Side-chain replacements in a minibinder against a Citrobacter toxin

The starting design is a minibinder of 69 residues with three helices, lying across a helical patch and the neighboring strands of its target, an ETX/MTX2 family pore-forming toxin from Citrobacter. All structures and changes in binding here come from a computational model that judges predicted interfaces, and none is measured.

Target sequence: MLDKKSWVYPVYKVVYDSYRREVGMTNEDSFMAQIRPIGVNDLSVQEKGRPEITNGKMELMGCATLRNDTNEPQVLTSGEFEKEITSSWSTTATDTRTFGGELEYKACIGPRWFRSEIRVEFHLEFSHSEAKTRSGSETLRYKLPGQSITVPPRSVRYISCYLVKGNAVGAVDLLVKTEGAYRSSGVNWKGEKISKNGSIYNIIDEMSKVSEYPKFKLIPAEKTVQFVGTAQYKIDAAFEVSVQVTDTPPNMGESNDGVLEEYRVIPEILAS

Starting binder sequence: GDDEDYELFPGFDKMEEENEDFYAAFKALKADGSKSKDEIIEAMMKIIDEFVDVNKDDFIAFLLILLEQ

The two are predicted to dock like this:
């Protein structure tokens, strides 16, 4: 079938390009090649930068009341805030073709979006096949440590914390490692036989010096080749908290009237 | 070495021997004008049945490179 590609197809392109460089436009009717990749292993997912996060509606996380009955300004600290919400995710391969067979990946996305001490974890599944979308949902626990504000003498302040809901959209490389060999032959313009053989690593390395082959990454220490697929993900969740301070009791809606102070924080986000 | 290469590529020597006949058939199928790419591949796969241990998916990838010319 013309629409079905062997997972070795990109290597055949490299071998053909090598042949064409040697013989030019003549004797193209003599090229022969075979590729023998040996196995696939070490499936991994690598994030491509940070996701783009788009914020939407807010959802109340919790409220606290801080009362200063003294004649001096006081720094008062609320209790911690905690809430669970359901998050959804989806993933879709973004290549036009997959390498042979369907490969399935599981990965944890998020731990590297912020500083390393903040736990942000989403567990996603990916497929190499562009015809397959994966999706799911999980319960996330949001935690925020107690918030400290300065409360004037003989006064009350109200803290309202809102989950800022939205989507994160990002991209990943889907990696699989292999090794193998090739053999090729043909006839040059003088009628002389040209024969070549070697490792897939070596022919890709040679040809990468004069052309671009983005479907491959070389691992020189191992003399192996990584095949690179790509995918996009979308995660619907809350990615920050809006902390609002008022001197009147908080509204039960999406925000308060008369906000005296507002700031944003990154909560701890854990899968349950 | 060279001995391991022959074991890895069964049927390659036969393909080299039959190179002129292979390309003559391939050109004739392309010149027919009434055949789709799928029909050309199917016909060439019947010819390759004469080569022992040729991997069919690999040969399809090879034919796809040739048809892109």
């Amino acid at each position: 079938m013309l629409d079905k590609k062997s997972w070795v197809y990109p290597v055949y392109k490299v071998v053909y390009d090598s042949y064409r460089r040697e013989v030019g436009m003549t004797n193209e009717d003599s090229f022969m090649a075979q590729i023998r990749p040996i196995g696939v292993n070490d499936l991994s997912v690598q994030e491509k930068g940070r996701p783009e996060i788009t914020n939407g509606k807010m959802e109340l996380m919790g409220c606290a009341t801080l009362r200063n009955d003294t004649n001096e300004p006081q720094v008062l600290t609320s209790g911690e805030f905690e809430k669970e919400i359901t998050s959804s995710w989806s993933t879709t391969a973004t290549d036009t073709r997959t390498f042979g067979g369907e490969l399935e990946y599981k990965a944890c996305i998020g731990p590297r979006w912020f500083r390393s001490e903040i736990r942000v974890e989403f567990h996603l599944e990916f497929s190499h096949s562009e015809a397959k979308t994966r999706s799911g949902s999980e319960t996330l626990r949001y935690k925020l440590p107690g918030q400290s504000i300065t409360v004037p003498p003989r006064s009350v302040r109200y803290i309202s914390c809102y989950l800022v809901k939205g989507n994160a959209v990002g991209a990943v490389d889907l990696l699989v490692k292999t090794e193998g060999a090739y053999r090729s032959s043909g006839v040059n313009w003088k009628g002389e036989k040209i024969s070549k053989n070697g490792s897939i690593y070596n022919i890709i390395d040679e040809m990468s010096k004069v052309s671009e082959y983005p479907k491959f990454k070389l691992i020189p220490a191992e003399k192996t080749v990584q095949f690179v697929g790509t995918a996009q993900y979308k995660i619907d969740a809350a990615f920050e908290v809006s902390v609002q301070v008022t001197d009147t009791p908080p509204n039960m809606g999406e925000s308060n009237d008369g906000v005296l102070e507002e700031y944003r924080v990154i909560p701890e986000i854990l899968a349950s | 070495g060279d001995d391991e290469d022959y074991e890895l590529f069964p049927g390659f020597d036969k393909m080299e021997e039959e190179n002129e006949d292979f390309y003559a058939a391939f050109k004739a199928l392309k010149a027919d004008g009434s055949k789709s790419k799928d029909e050309i591949i199917e016909a060439m796969m019947k010819i390759i049945d004469e080569f022992v241990d040729v991997n069919k998916d690999d040969f399809i990838a090879f034919l796809l490179i040739l048809l892109e010319q």

On one side, binder F9, in the opening loop, and F12, in helix 1, rest on the target strands around Q34 and R183. Further along helix 1, M15, N19 and F22 gather around target M32, while binder E16 pairs with target K193 and binder Y23 hydrogen-bonds to the backbone of target F31. On the other side, helix 3 lays A61, F62, L64 and I65 against the target helix that carries Y9, Y12 and Y16, and binder D58 forms a salt bridge with target R36.

Each mutant is made from, and compared with, the best design so far, called the parent.

The first mutant combines E16N in helix 1 with E68F in helix 3, and predicted affinity decreases sharply. In the parent, E16 bonds to target S185 and K193, and E68 hydrogen-bonds to target Y9. Asparagine is shorter and uncharged, and phenylalanine has no polar group, so both replacements may remove polar links. The mutant cannot be placed reliably on the target, and the starting design remains the parent.

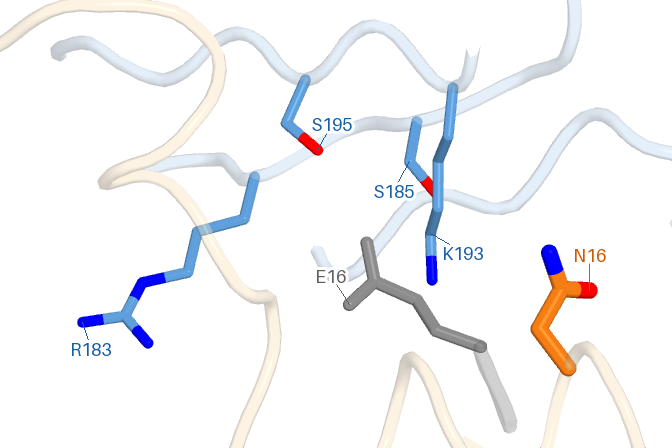
Binder E16N near target S185 and K193, with the old side chain in gray, the new one in orange and target residues in blue. In every panel, a dashed line is a polar contact in that particular model; only those that persist from model to model count as bonds in the text.

F12Y in helix 1 together with D58P in helix 3 is expected to enhance affinity. The tyrosine keeps most of the phenylalanine's packing and adds hydrogen bonds to target S185 and the backbone of target M32. Proline gives up the salt bridge to target R36 and rests against target Y12 and M32. Elsewhere, binder F62 gains contact with target Y16 and A33, while binder D13 loses its salt bridge to target R183. The gains seem to outweigh the losses, though neither replacement can take the credit alone. Both are carried forward.

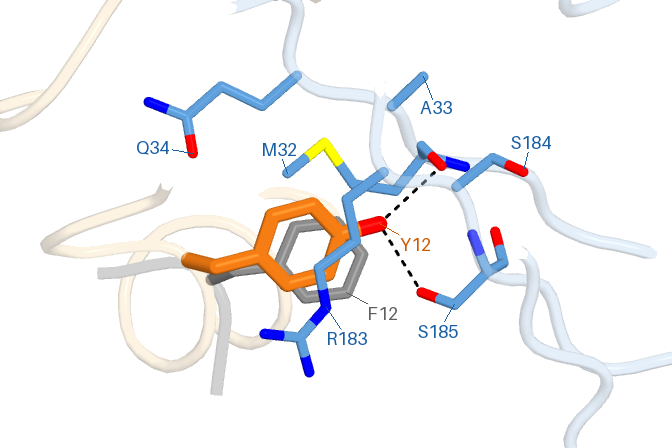
Binder F12Y among target M32, A33, Q34, R183 and S185.

Pairing the reversal Y12F with F62R in helix 3 is predicted to diminish binding greatly. Binder position 12 loses its hydrogen-bonding hydroxyl, and a charged side chain replaces the ring nestled among target Y12, Y16, F31, M32 and A33. Either change, or their combination, could be responsible, and there is no trustworthy complex to inspect. The parent is kept.

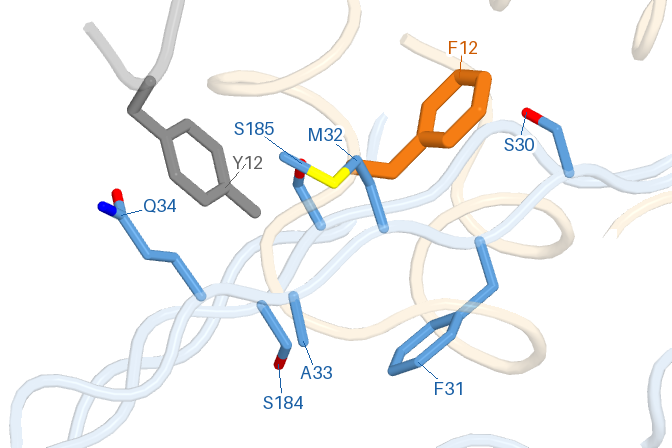
Binder Y12F, overlaid on the parent's pose, with target M32, Q34 and S185.

Y12W and N19H, both in helix 1, are predicted to be highly damaging together. The parent's Y12 lies against the target strands, and its N19 touches target M32 and bonds to the backbone of target F31. Both new side chains are larger and may crowd these sites, although the mutant's position is too uncertain to show this. Neither is retained.

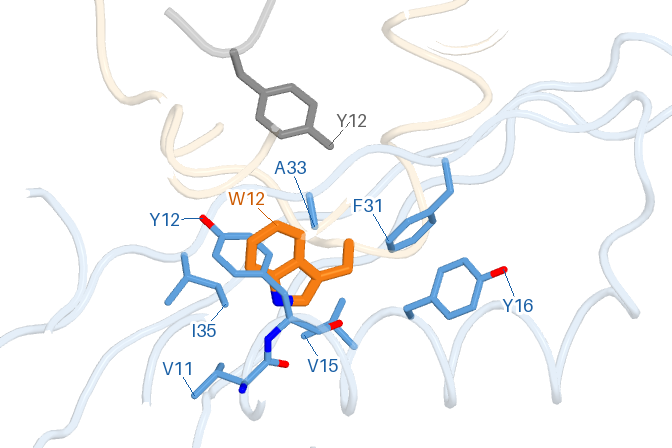
Binder Y12W, overlaid on the parent's pose, with target Y12, Y16, F31 and I35.

With P58D and F62R, both in helix 3, predicted affinity increases. The restored aspartate regains the salt bridge to target R36, bonds to the backbone of target I35 and lies against target A33 and Q34. Arginine keeps the phenylalanine's contacts with target Y12, Y16 and F31, but not those with M32 and A33; its flat, positive tip plausibly suits those aromatic rings. Binder Y23 gains a bond to the backbone of target E28, while binder L8 and Y12 lose hydrogen bonds to target R36 and M32, respectively.

This mutant becomes the parent. Notice that F62R has now appeared in both a large loss and a gain, so a replacement must be read alongside the residues that accompany it.

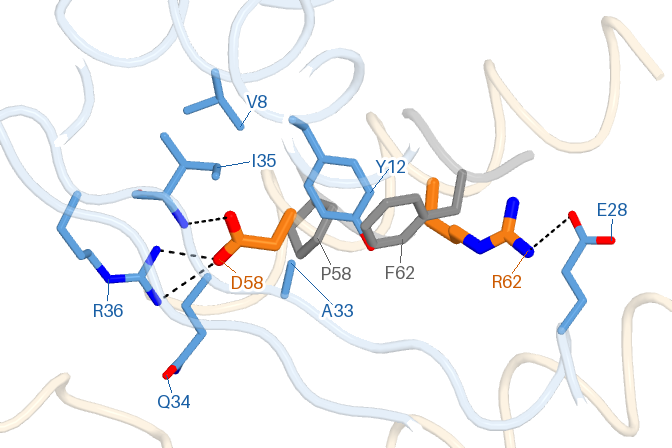
Binder F62R and P58D with target Y12, A33, Q34, I35 and R36.

L8T in the opening loop and N55D in helix 3 are predicted to be tolerated, with little net change. Leucine has no consistent target contact, whereas threonine makes a backbone hydrogen bond with target R36. That arginine, however, loses its bond to binder position 55, which now only grazes target Q34, and its salt bridge to binder D58. These changes may cancel, and the parent stays.

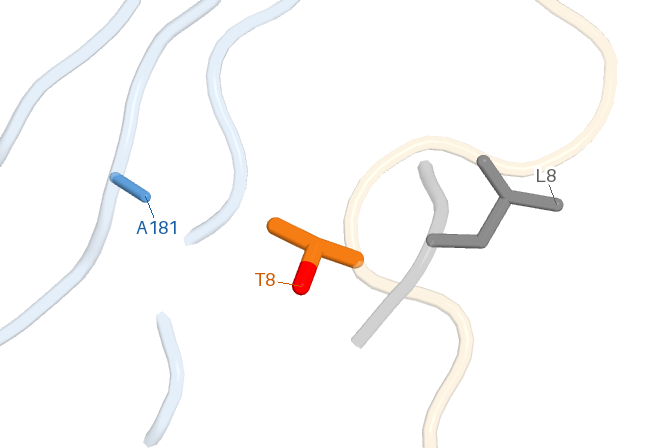
Binder L8T near target A181, with the parent overlaid on the mutant's pose.

Predicted affinity is essentially unchanged by F9W in the opening loop plus K27Y in helix 1. Tryptophan covers the same target residues as phenylalanine, namely Q34, R36 and A181 to R183, suggesting room for a larger ring. Binder K27 forms a salt bridge with target D29, while tyrosine merely brushes target E28 and D29, so that bridge appears dispensable here. The pair is not adopted.

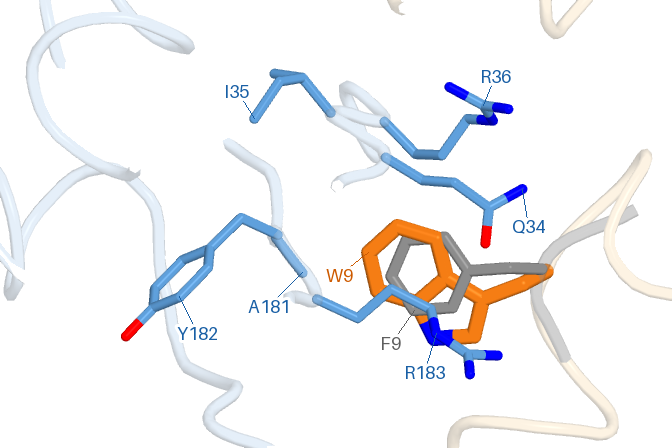
Binder F9W against target Q34, R36, A181, Y182 and R183.

N19D in helix 1 with D58E in helix 3 is expected to reduce affinity substantially. Binder position 19 still touches target M32, and the longer glutamate keeps the bonds to target I35 and R36. The clearer losses lie elsewhere: binder Y23 no longer bonds to the backbone of target E28 and F31, and binder K27 stops packing against target D29. Perhaps the new charge is unwelcome near this acidic stretch, or the longer side chain shifts the binder. The parent is unchanged.

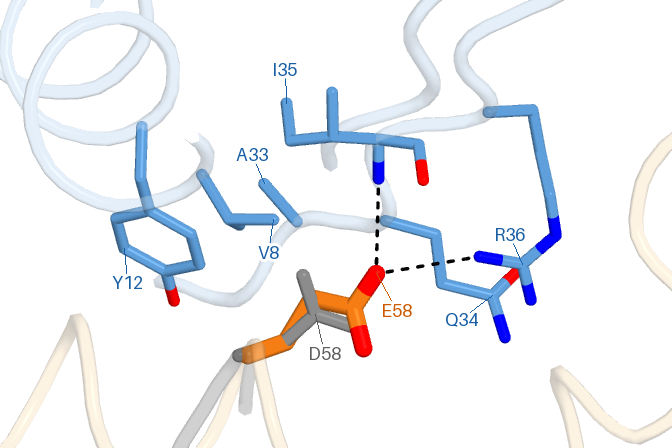
Binder D58E beside target Y12, Q34, I35 and R36.

The next mutant carries F9Y in the opening loop and A61V in helix 3, and predicted affinity decreases steeply. Tyrosine gains a bond to the backbone of target Y182 but leaves target Q34 and R36. Valine touches target Y9 and Y12 as alanine does, while binder Q69 loses a bond to target E28. The hydroxyl may draw the ring away, or the branched valine may wedge the helices apart. Neither replacement is kept.

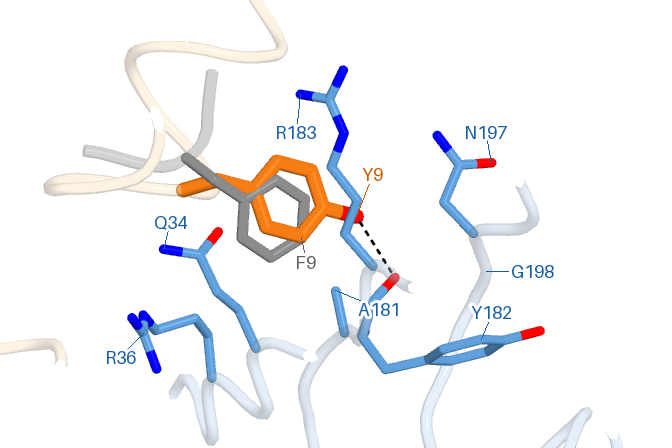
Binder F9Y with target Q34, R36, Y182 and R183.

D57E and L64N, both in helix 3, are predicted to diminish binding severely. In the parent, D57 rests on target V8 and L64 on target Y9. Small, polar asparagine is probably a poorer partner for that ring than leucine, but without a dependable structure the two replacements cannot be disentangled. The mutant is set aside.

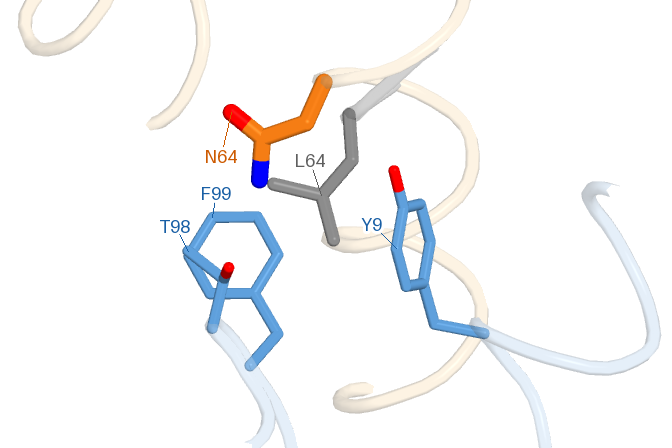
Binder L64N, overlaid on the parent's pose, with target Y9, T98 and F99.

Combining G11H, just before helix 1, with L64F is predicted to be tolerated, without clear gain. Histidine, like glycine, only skims target Q34, and phenylalanine takes over leucine's contact with target Y9. Binder position 64 thus seems to accept either an aliphatic or an aromatic nonpolar group. The parent stands.

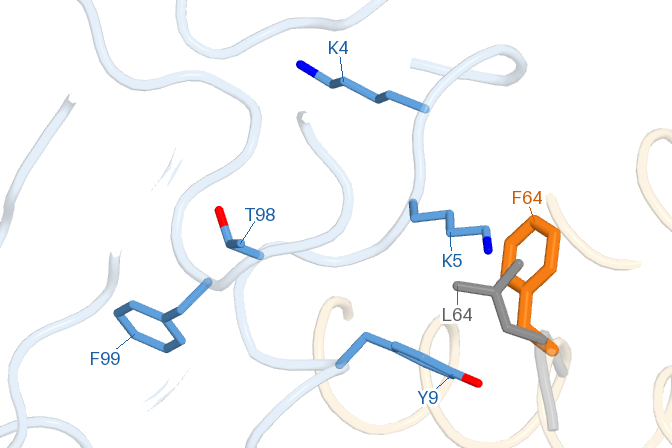
Binder L64F near target K5, Y9 and F99.

A large decrease in predicted affinity follows E16F in helix 1 with I41V in helix 2. The parent's E16 lies against target M32 and pairs with target K193, whereas its I41 makes no lasting target contact. No reliable binding arrangement emerges for the mutant, and it is dropped. As with E16N, loss of the negative charge is a reasonable suspect, though the smaller valine could also loosen the binder's own fold.

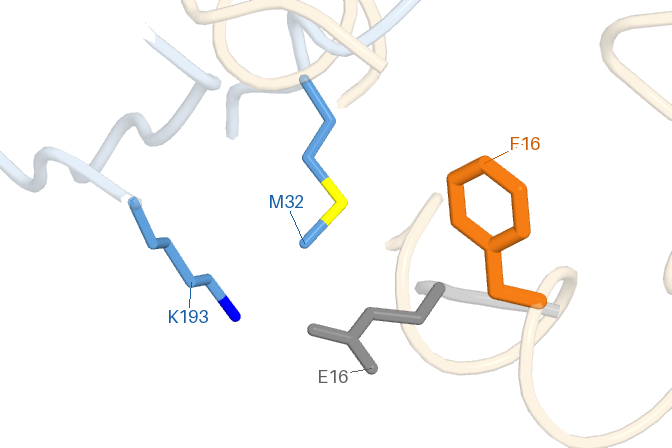
Binder E16F, overlaid on the parent's pose, with target M32 and K193.

The adjacent helix 3 replacements D57Y and D58Y are expected to reduce affinity greatly. Bulky neutral rings replace the aspartate beside target V8 and the one that bonds to target I35 and R36. Lost charge and crowding are both plausible causes, but where this mutant sits is unresolved. The parent keeps both aspartates.

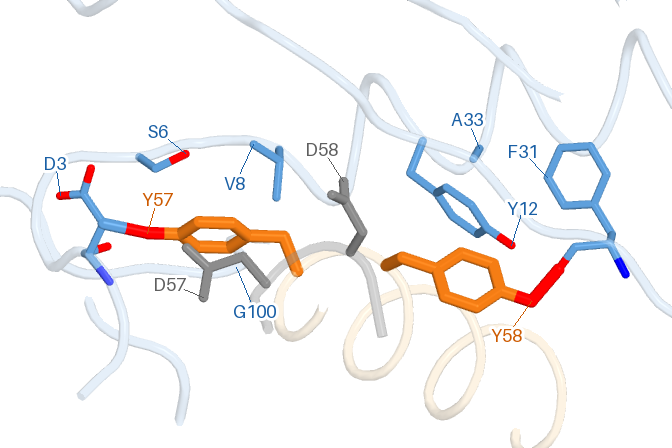
Binder D58Y and D57Y with target V8, Y12, F31 and A33.

G11Y in the loop, joined by N19G in helix 1, is predicted to be very damaging. The parent's G11 scarcely meets target Q34, while its N19 sits against target M32. Glycine at position 19 removes that side chain and tends to destabilize helices, which may explain the result, though the tyrosine could contribute. The new contacts are uncertain, and the mutant goes no further.

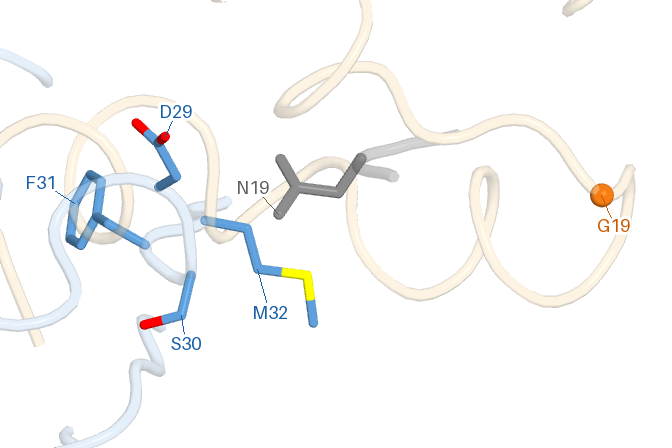
Binder N19G, overlaid on the parent's pose, with target D29, S30, F31 and M32.

G1Y at the binder's amino terminus and D57K in helix 3 leave predicted affinity about level. Tyrosine reaches target N197, where glycine has no stable contact, and lysine rests on target V8 just as aspartate does. Binder Q69 loses its bond to target E28. A negative charge at binder position 57 therefore seems unnecessary, but the parent is retained.

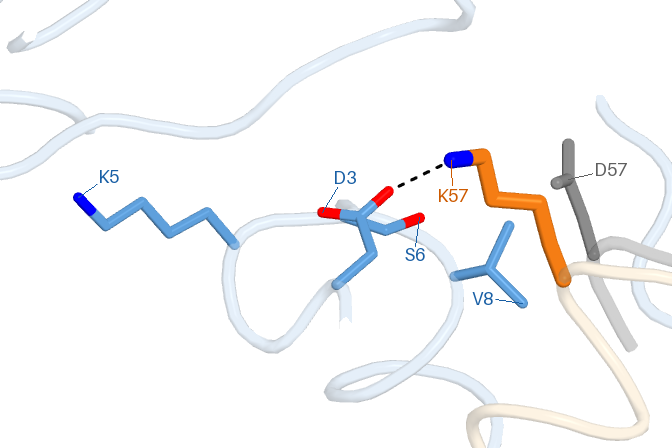
Binder D57K near target D3, K5, S6 and V8.

Y12F with Y23Q, both in helix 1, is predicted to diminish binding strongly. In the parent, Y12 leans on target R183, while Y23 lies against target D29 and bonds to the backbone of target E28 and F31. Glutamine may lack the reach and flat surface to do the same, and losing the hydroxyl at binder position 12 may also matter. The mutant has no well-defined placement to settle this and is not kept.

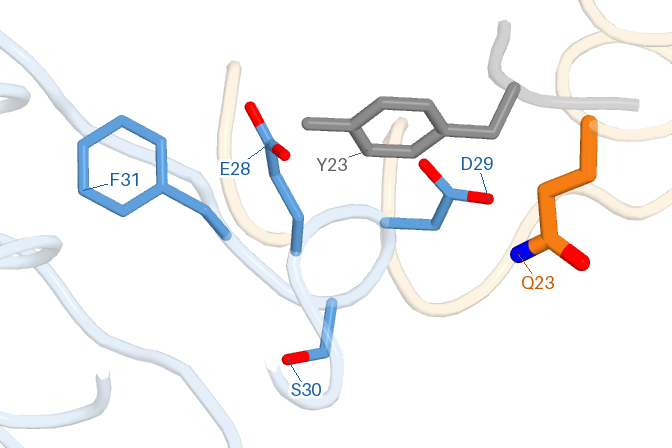
Binder Y23Q, overlaid on the parent's pose, with target E28, D29, S30 and F31.

The best design overall is the parent produced by P58D and F62R. Because position 58 returns to aspartate, it differs from the start only by F12Y and F62R. Together these are predicted to boost binding greatly, and the interface is modelled with confidence.

Final binder sequence: GDDEDYELFPGYDKMEEENEDFYAAFKALKADGSKSKDEIIEAMMKIIDEFVDVNKDDFIARLLILLEQ

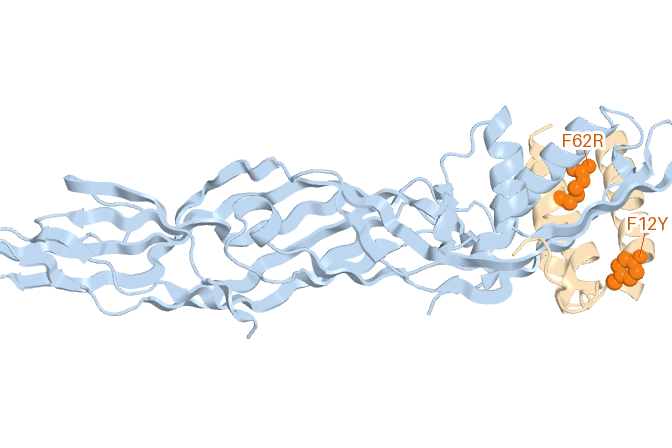
The whole final complex, with the target in pale blue, the binder in pale orange and the side chains that differ from the start as orange spheres.

Along the target strands and the adjoining stretch, the predictions favor a binder with phenylalanine or tryptophan at position 9, tyrosines at 12 and 23, glutamate at 16 to meet target K193, and neutral asparagine at 19 beside target M32. In binder helix 3, they favor aspartate at 58 for target I35 and R36, and arginine at 62 among target Y12, Y16 and F31, provided binder Y12 and D58 accompany it. A small alanine at binder position 61 and leucine or phenylalanine at 64 cover target Y9.

Binder positions 1, 8, 11, 27, 55 and 57 each accept at least one alternative. Since every mutant carries two replacements, the cautions are inferences: the predictions favor keeping the charge at binder position 16 and the ring at 23, and avoiding extra bulk at 12, 58 or 61, tyrosine at 9, glycine, histidine or aspartate at 19, and a small polar side chain at 64.